Engineer: The target is the SnoaL-like domain-containing protein from Burkholderia pseudomallei.

Target sequence: MSNNMQTVRESYEAFHRRDLPGVLAALAPDVRWTHPDGMSPYGLGGTKHGHDEVIAFIRHVPTHIAEMRLAPDEFIESGERIVVLGTRRVTAVNGRSATLKFVHVWRFENGRAVTFEDHFDTAEMIRLITA

Starting minibinder: DLERAVRRILYGENPNASKEELIERLEKYADNEDVRELIRMLRESEDVDALLFALSPDEPGGGIFARLRERLR

The two are predicted to dock like this:
């Protein structure tokens, strides 16, 4: 297992432990951290730059999402990129739940992610959180 | 509903709020034992964002964030 792959796996473990410093440890200080623009009306979209903006994004998530349990399934490494395919159990604050697919794309430089992208079906997520 | 109010203060109203700002807003609910404990946690915390991430609700209506995440255990 490469050092970058270990870092990615440790980041998911930190997320499950609710360990914010552990989640941030994978990210370069100048990381570009991106969610689909379709989520922007809910404060959950666009590109965040650096740890402080990532923290603010993460802190906002519970206004819409009461629980998120990630199930990373497949890890594909190619050069400086790692692509993770999986599902997540998402419970909205309205009480509704669904299992939704995700793809995360990580790109590394010097042992830390300089970009992270969360790709998913925004129509499906928006229906879940707004019903 | 007390739980909704606390969630809105911690996560919704100002995602950049300092711990002093959070404590100030929580004081109006300080007759509640869980809120008093939350205020204590915030005062003692050196990393508010890490604390708030650790406390994040698991499900709607969980009894004040599962009794403040079993006092972070």
């Amino acid at each position: 297992m490469s050092n970058n792959m270990q870092t990615v796996r440790e980041s998911y473990e930190a997320f499950h432990r609710r360990d914010l410093p552990g989640v941030l440890a994978a990210l370069a200080p100048d990381v570009r951290w991106t969610h689909p623009d379709g989520m922007s009306p809910y404060g959950l979209g666009g590109t965040k730059h650096g740890h402080d903006e990532v923290i603010a994004f993460i802190r906002h998530v519970p206004t819409h999402i009461a629980e998120m349990r990630l199930a990373p399934d497949e890890f594909i490494e190619s050069g400086e990129r790692i692509v993770v395919l999986g599902t997540r159990r998402v419970t909205a604050v309205n009480g509704r739940s669904a299992t939704l697919k995700f793809v995360h794309v990580w790109r590394f430089e010097n042992g830390r992610a300089v970009t992270f992208e969360d790709h998913f079906d925004t129509a499906e997520m928006i229906r879940l959180i707004t019903a | 509903d007390l739980e909704r109010a606390v969630r809105r203060i911690l996560y919704g109203e100002n995602p950049n709020a300092s711990k002093e700002e959070l404590i100030e807003r929580l004081e109006k609910y300080a007759d509640n034992e869980d809120v008093r404990e939350l205020i204590r946690m915030l005062r003692e915390s050196e990393d508010v964002d890490a604390l708030l991430f650790a406390l994040s609700p698991d499900e709607p209506g969980g009894g004040i964030f599962a009794r403040l995440r079993e006092r972070l255990r």

Analyst: All structures and outcomes here are computed predictions, untested by experiment.

Engineer: What happens with A50E, P57I and A66G in the binder?

Analyst: A50 rests against target P21, P57 grazes target P62, A66 and E67, and binder A66 has no steady partner. The design outperforms the start in silico and becomes the working design. E50 reaches target L20 as well as P21, while I57 packs against target F15 and R18 and makes a backbone hydrogen bond to R18. Binder P60 and R69 lose their packing. Replacing proline may free the loop to fit there, but no single substitution can take the credit.

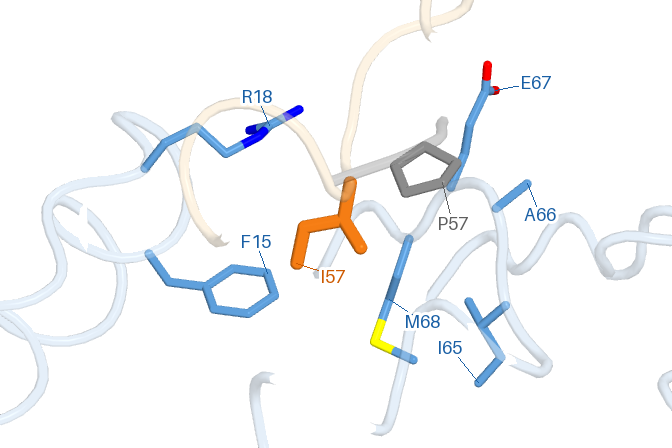
P57I near target F15 and R18, with the old side chain overlaid in gray, the new one orange and the target blue. Only one of the repeated predictions is pictured each time, with dashes for its possible hydrogen bonds; only those that persist from model to model count as bonds in the text.

Engineer: And D58P, next along that loop?

Analyst: D58 brushes target R18, A66, E67 and R69. This design is about level with the working design, which stays. P58 settles against target E67 without evident benefit.

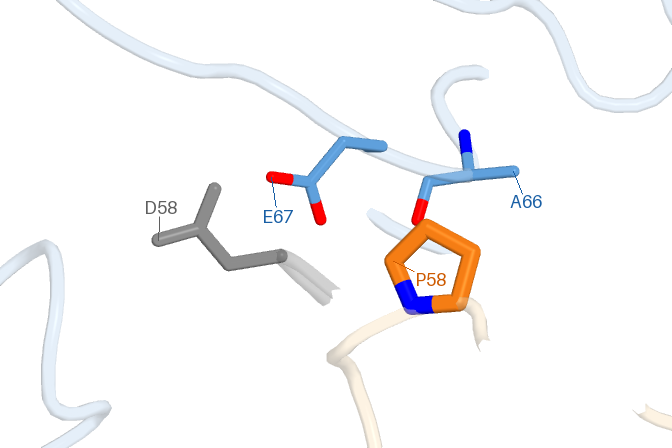
D58P beside target A66 and E67.

Engineer: What about R43K in helix 3?

Analyst: R43 makes no lasting target contact. Predicted performance is essentially unchanged, so the substitution is set aside. K43 also lacks a partner, although binder I57 and P60 gain packing against target M68 and E67, respectively.

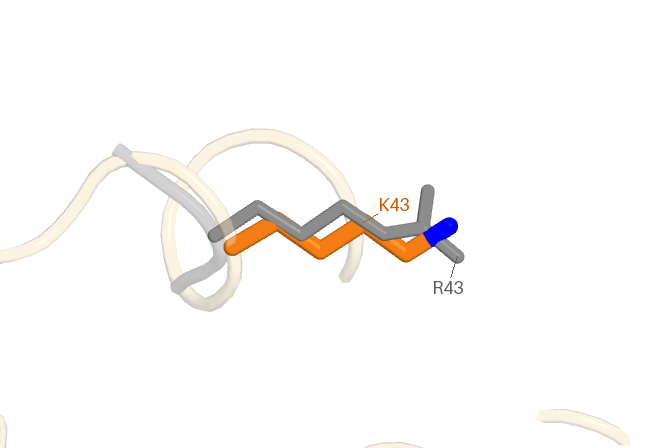
R43K, with no target residue close enough to show.

Engineer: How do G12D and S56E fare together?

Analyst: G12, in helix 1, skims target H60 and T63, and S56, in helix 4, lies against target P62. The pair underperforms heavily in silico, with no reliable binding pose. Larger, charged side chains may fit poorly so close to the target, though either could be responsible.

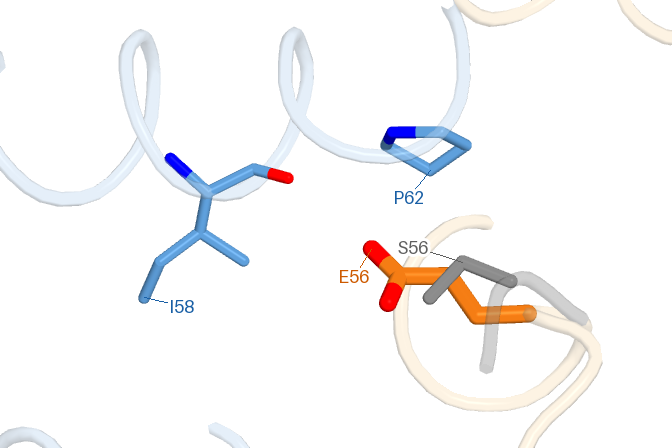
S56E with target I58 and P62.

Engineer: Suppose helix 4 takes E50H?

Analyst: E50 lies across target L20 and P21. Histidine underperforms it in silico. H50 keeps both contacts and adds a hydrogen bond to the backbone of target R18, so the contacts don't explain the decline.

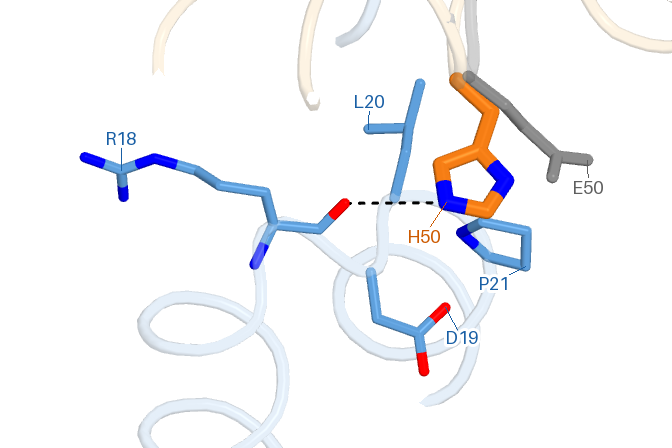
E50H near target R18, L20 and P21.

Engineer: What about A17W with D49S?

Analyst: The backbone of loop residue A17 hydrogen-bonds to target R59. D49, in helix 4, forms a salt bridge with that arginine and packs against target I55. In silico, the combination underperforms the working design. W17 preserves the backbone bond, but S49 only grazes the target. Losing the charge pair is a plausible cause, though the tryptophan may contribute.

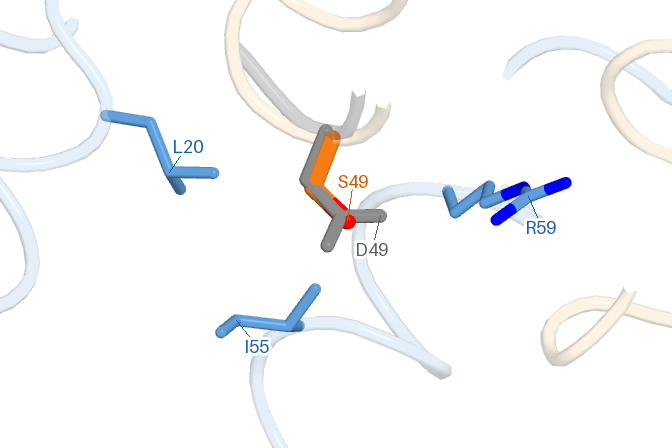
D49S among target L20, I55 and R59.

Engineer: And S56T?

Analyst: S56 sits against target P62. The threonine version outperforms in silico and is the new working design. T56 keeps that packing and hydrogen-bonds to target R18 through both backbone and side chain. Its extra methyl group may orient the hydroxyl while keeping the residue compact and neutral.

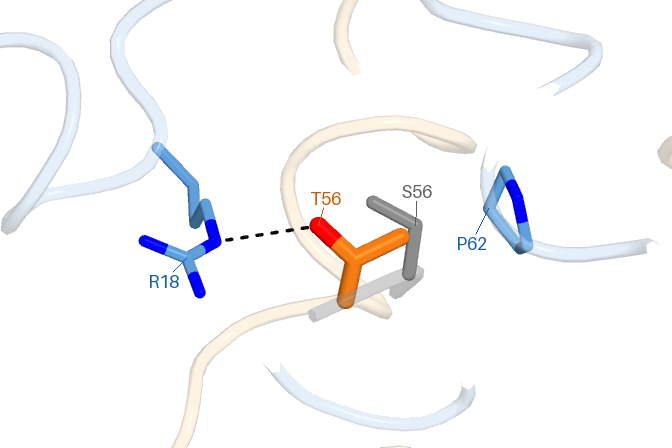
S56T with target R18 and P62.

Engineer: What does D58P do on this background?

Analyst: Here D58 leans on target R69. This time proline outperforms aspartate in silico and is carried forward. P58 packs against both target E67 and R69. Since it made no difference earlier, its rigidity may help only once T56 has positioned the loop.

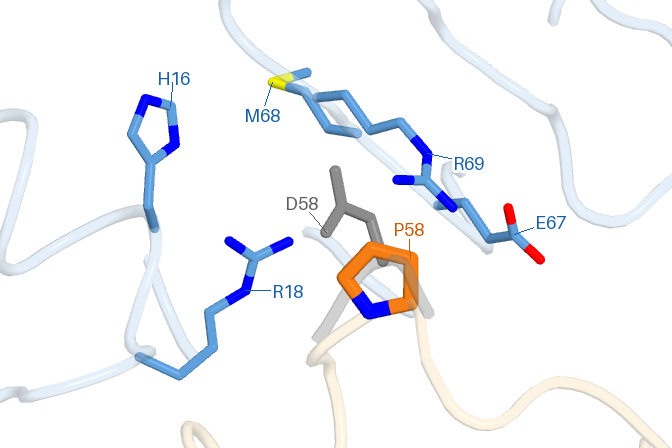
D58P near target R18, E67 and R69.

Engineer: How about L22V together with R43K?

Analyst: L22, in helix 2, just reaches target R59, while R43 has no steady contact. The pair outperforms in silico, and both join the working design. Their own contacts stay the same, but binder P15 gains packing against target R59. The effect may be indirect, and R43K's earlier neutrality doesn't establish that valine is responsible.

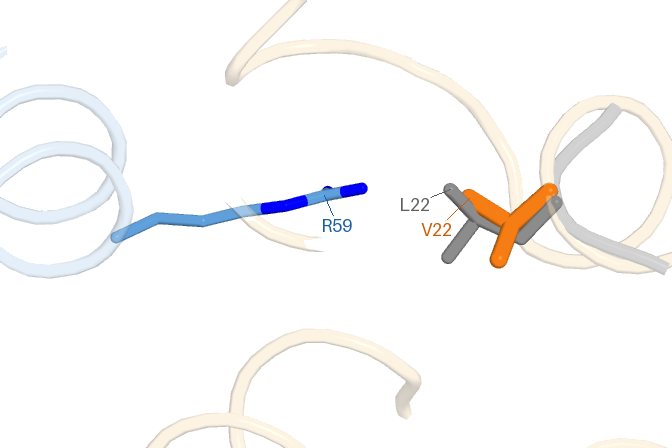
L22V and target R59.

Engineer: What follows from E59Q in the binder's loop?

Analyst: E59 forms a salt bridge with target R69. The design underperforms in silico. Q59 loses the bridge and merely brushes target E67. Glutamine is similar in size but neutral, so the charge probably matters.

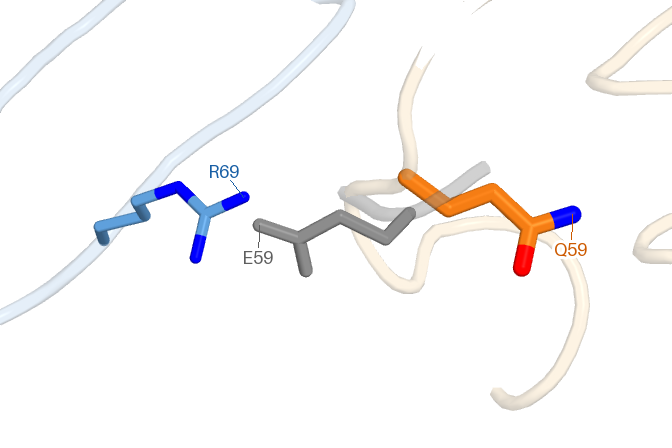
E59Q beside target R69.

Engineer: And N14F, in the loop after helix 1?

Analyst: N14 has only glancing contact with target R59. Phenylalanine underperforms it in silico. F14 gains nothing, while binder Y11 loses its backbone hydrogen bonds to target H60 and T63, and binder P15 leaves target A56. Asparagine may support a turn that positions these neighbors.

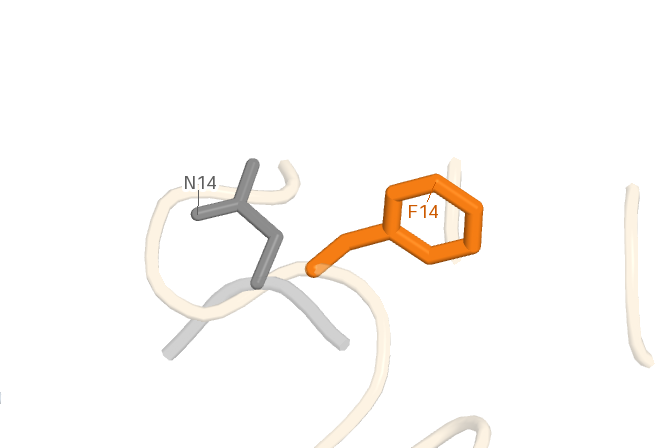
N14F, with no target residue near enough to draw.

Engineer: What if R7N, N14H and N16Q come together?

Analyst: R7, in helix 1, hydrogen-bonds to the backbone of target P62 and packs against target P62 and V93. N14 and N16 graze the target around R59. This design underperforms by a wide margin in silico. N7 retains the bond but not the packing, H14 remains peripheral, and Q16 meets target A56. Binder P15 and T56 also lose packing, suggesting a broad loosening that can't be assigned to one substitution.

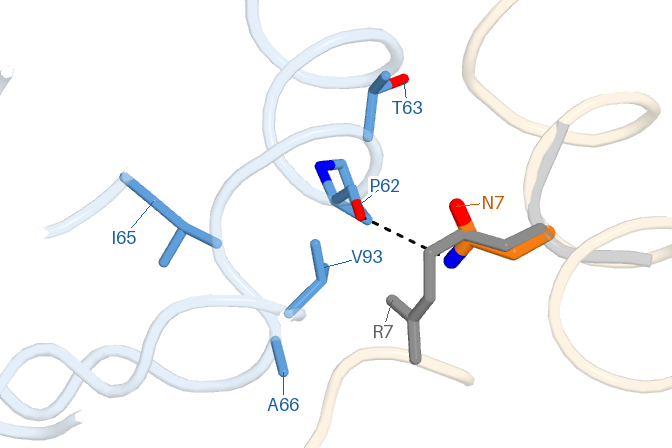
R7N near target P62, T63 and V93.

Engineer: How does E50L compare?

Analyst: E50 still covers target L20 and P21. Leucine underperforms sharply in silico, leaving no dependable pose to inspect. Hydrophobic neighbors might seem to invite it, but with histidine also falling short, glutamate's charge or flexibility may matter here.

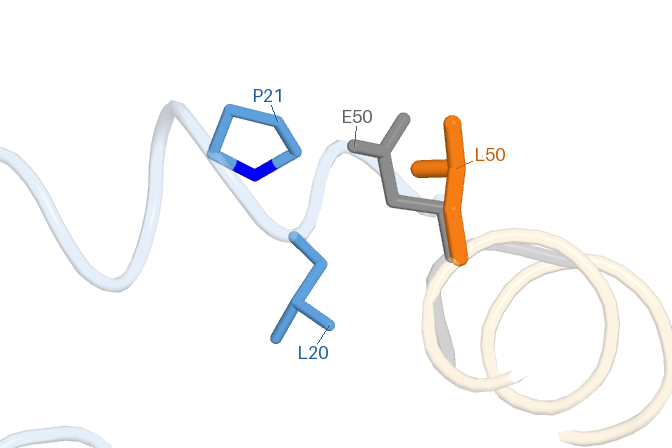
E50L with target L20 and P21.

Engineer: What about S45K, L52F and P58L?

Analyst: Loop residue S45 has no stable target contact, L52 in helix 4 rests on target R59, and P58 meets target E67 and R69. In silico, the trio greatly underperforms the working design. Its placement is uncertain, so crowding by phenylalanine or a slacker loop can only be guesses.

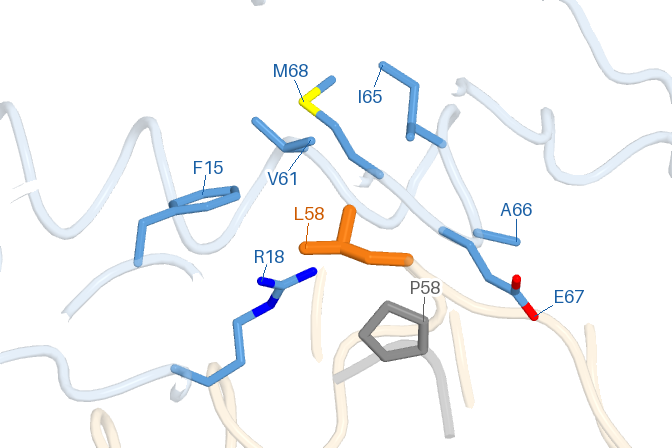
P58L overlaid near target F15, R18 and E67.

Engineer: And A17M, V22N and E50V?

Analyst: A17 bonds through its backbone to target R59, V22 skims that arginine, and E50 contacts target L20 and P21. The result is a large underperformance in silico. M17 loses the bond, N22 still only skims, and V50 keeps just target P21. Binder P15 loses its packing and binder F53 leaves target V23, although P58 gains target R18. Several footholds seem to weaken at once, with no single cause isolated.

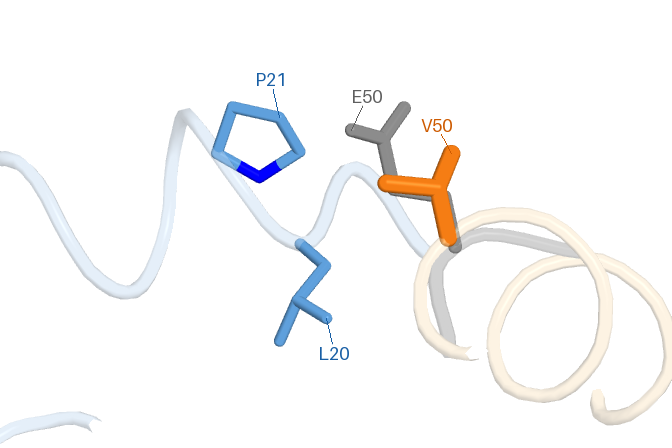
E50V beside target L20 and P21.

Engineer: What does F53L do alone?

Analyst: F53 projects from helix 4 among target F15, R18, D19, L20, V23 and I58. The design underperforms severely in silico, and no convincing pose emerges. Leucine is hydrophobic too, but probably cannot fill this pocket as the broad aromatic ring does.

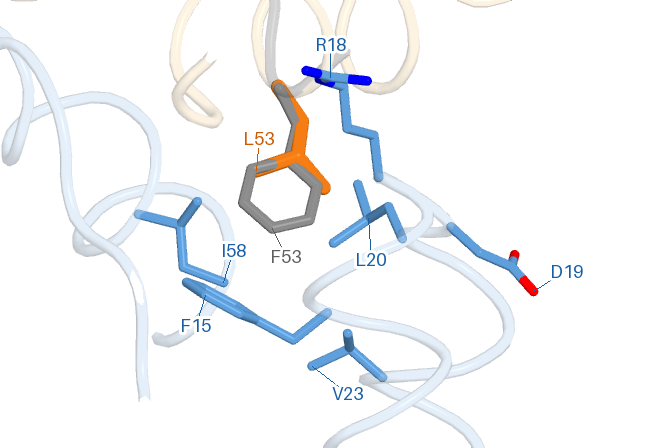
F53L among target F15, R18, D19, L20, V23 and I58.

Engineer: How about Y11L, N16E and D49E?

Analyst: Y11, in helix 1, packs against target R59 and P62, with backbone hydrogen bonds to target H60 and T63. N16 is peripheral, and D49 contacts target I55 and pairs with target R59. Together the substitutions underperform drastically in silico, with no trustworthy pose. Removing the ring or lengthening the salt-bridging side chain could disturb the fit, but their effects can't be separated.

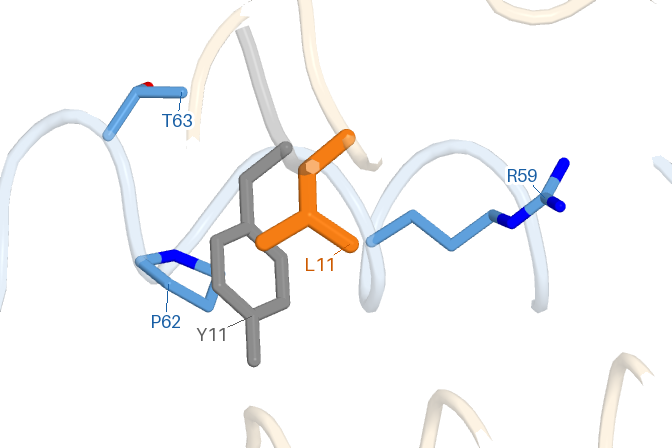
Y11L near target R59, P62 and T63.

Engineer: Which design is best overall?

Analyst: The working design carrying L22V, R43K, A50E, S56T, P57I, D58P and A66G. It far outperforms the start in silico, and its interface is predicted with confidence.

Final sequence: DLERAVRRILYGENPNASKEEVIERLEKYADNEDVRELIRMLKESEDVDELLFALTIPEPGGGIFGRLRERLR

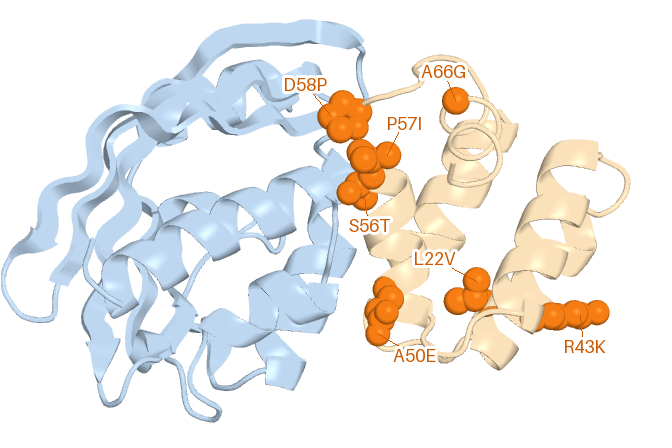
The final complex, with the target pale blue, the binder pale orange and side chains that differ from the start as orange spheres.

Engineer: What does this target want from a binder?

Analyst: On helix 4, the predictions favor aromatic F53 in the pocket around target F15 and L20, glutamate at 50 beside target L20 and P21, and a compact threonine at 56 bonding to target R18. In the following loop, they favor proline at 58 once T56 is present, and an acid at 59 for target R69. Hydrophobic I57 also meets target R18, though its benefit isn't isolated.

Target R59 is another hub, held by binder D49's charge, packing from binder Y11, P15 and L52, and the backbones of binder L10 and A17. Binder R7's long side chain reaches target P62 and V93.

The predictions disfavor leucine at binder position 53, histidine or leucine at 50, glutamine at 59 and phenylalanine at 14. Glutamate at 56 and changes to binder R7, Y11, D49 or L52 also look risky, though that evidence comes only from combined substitutions.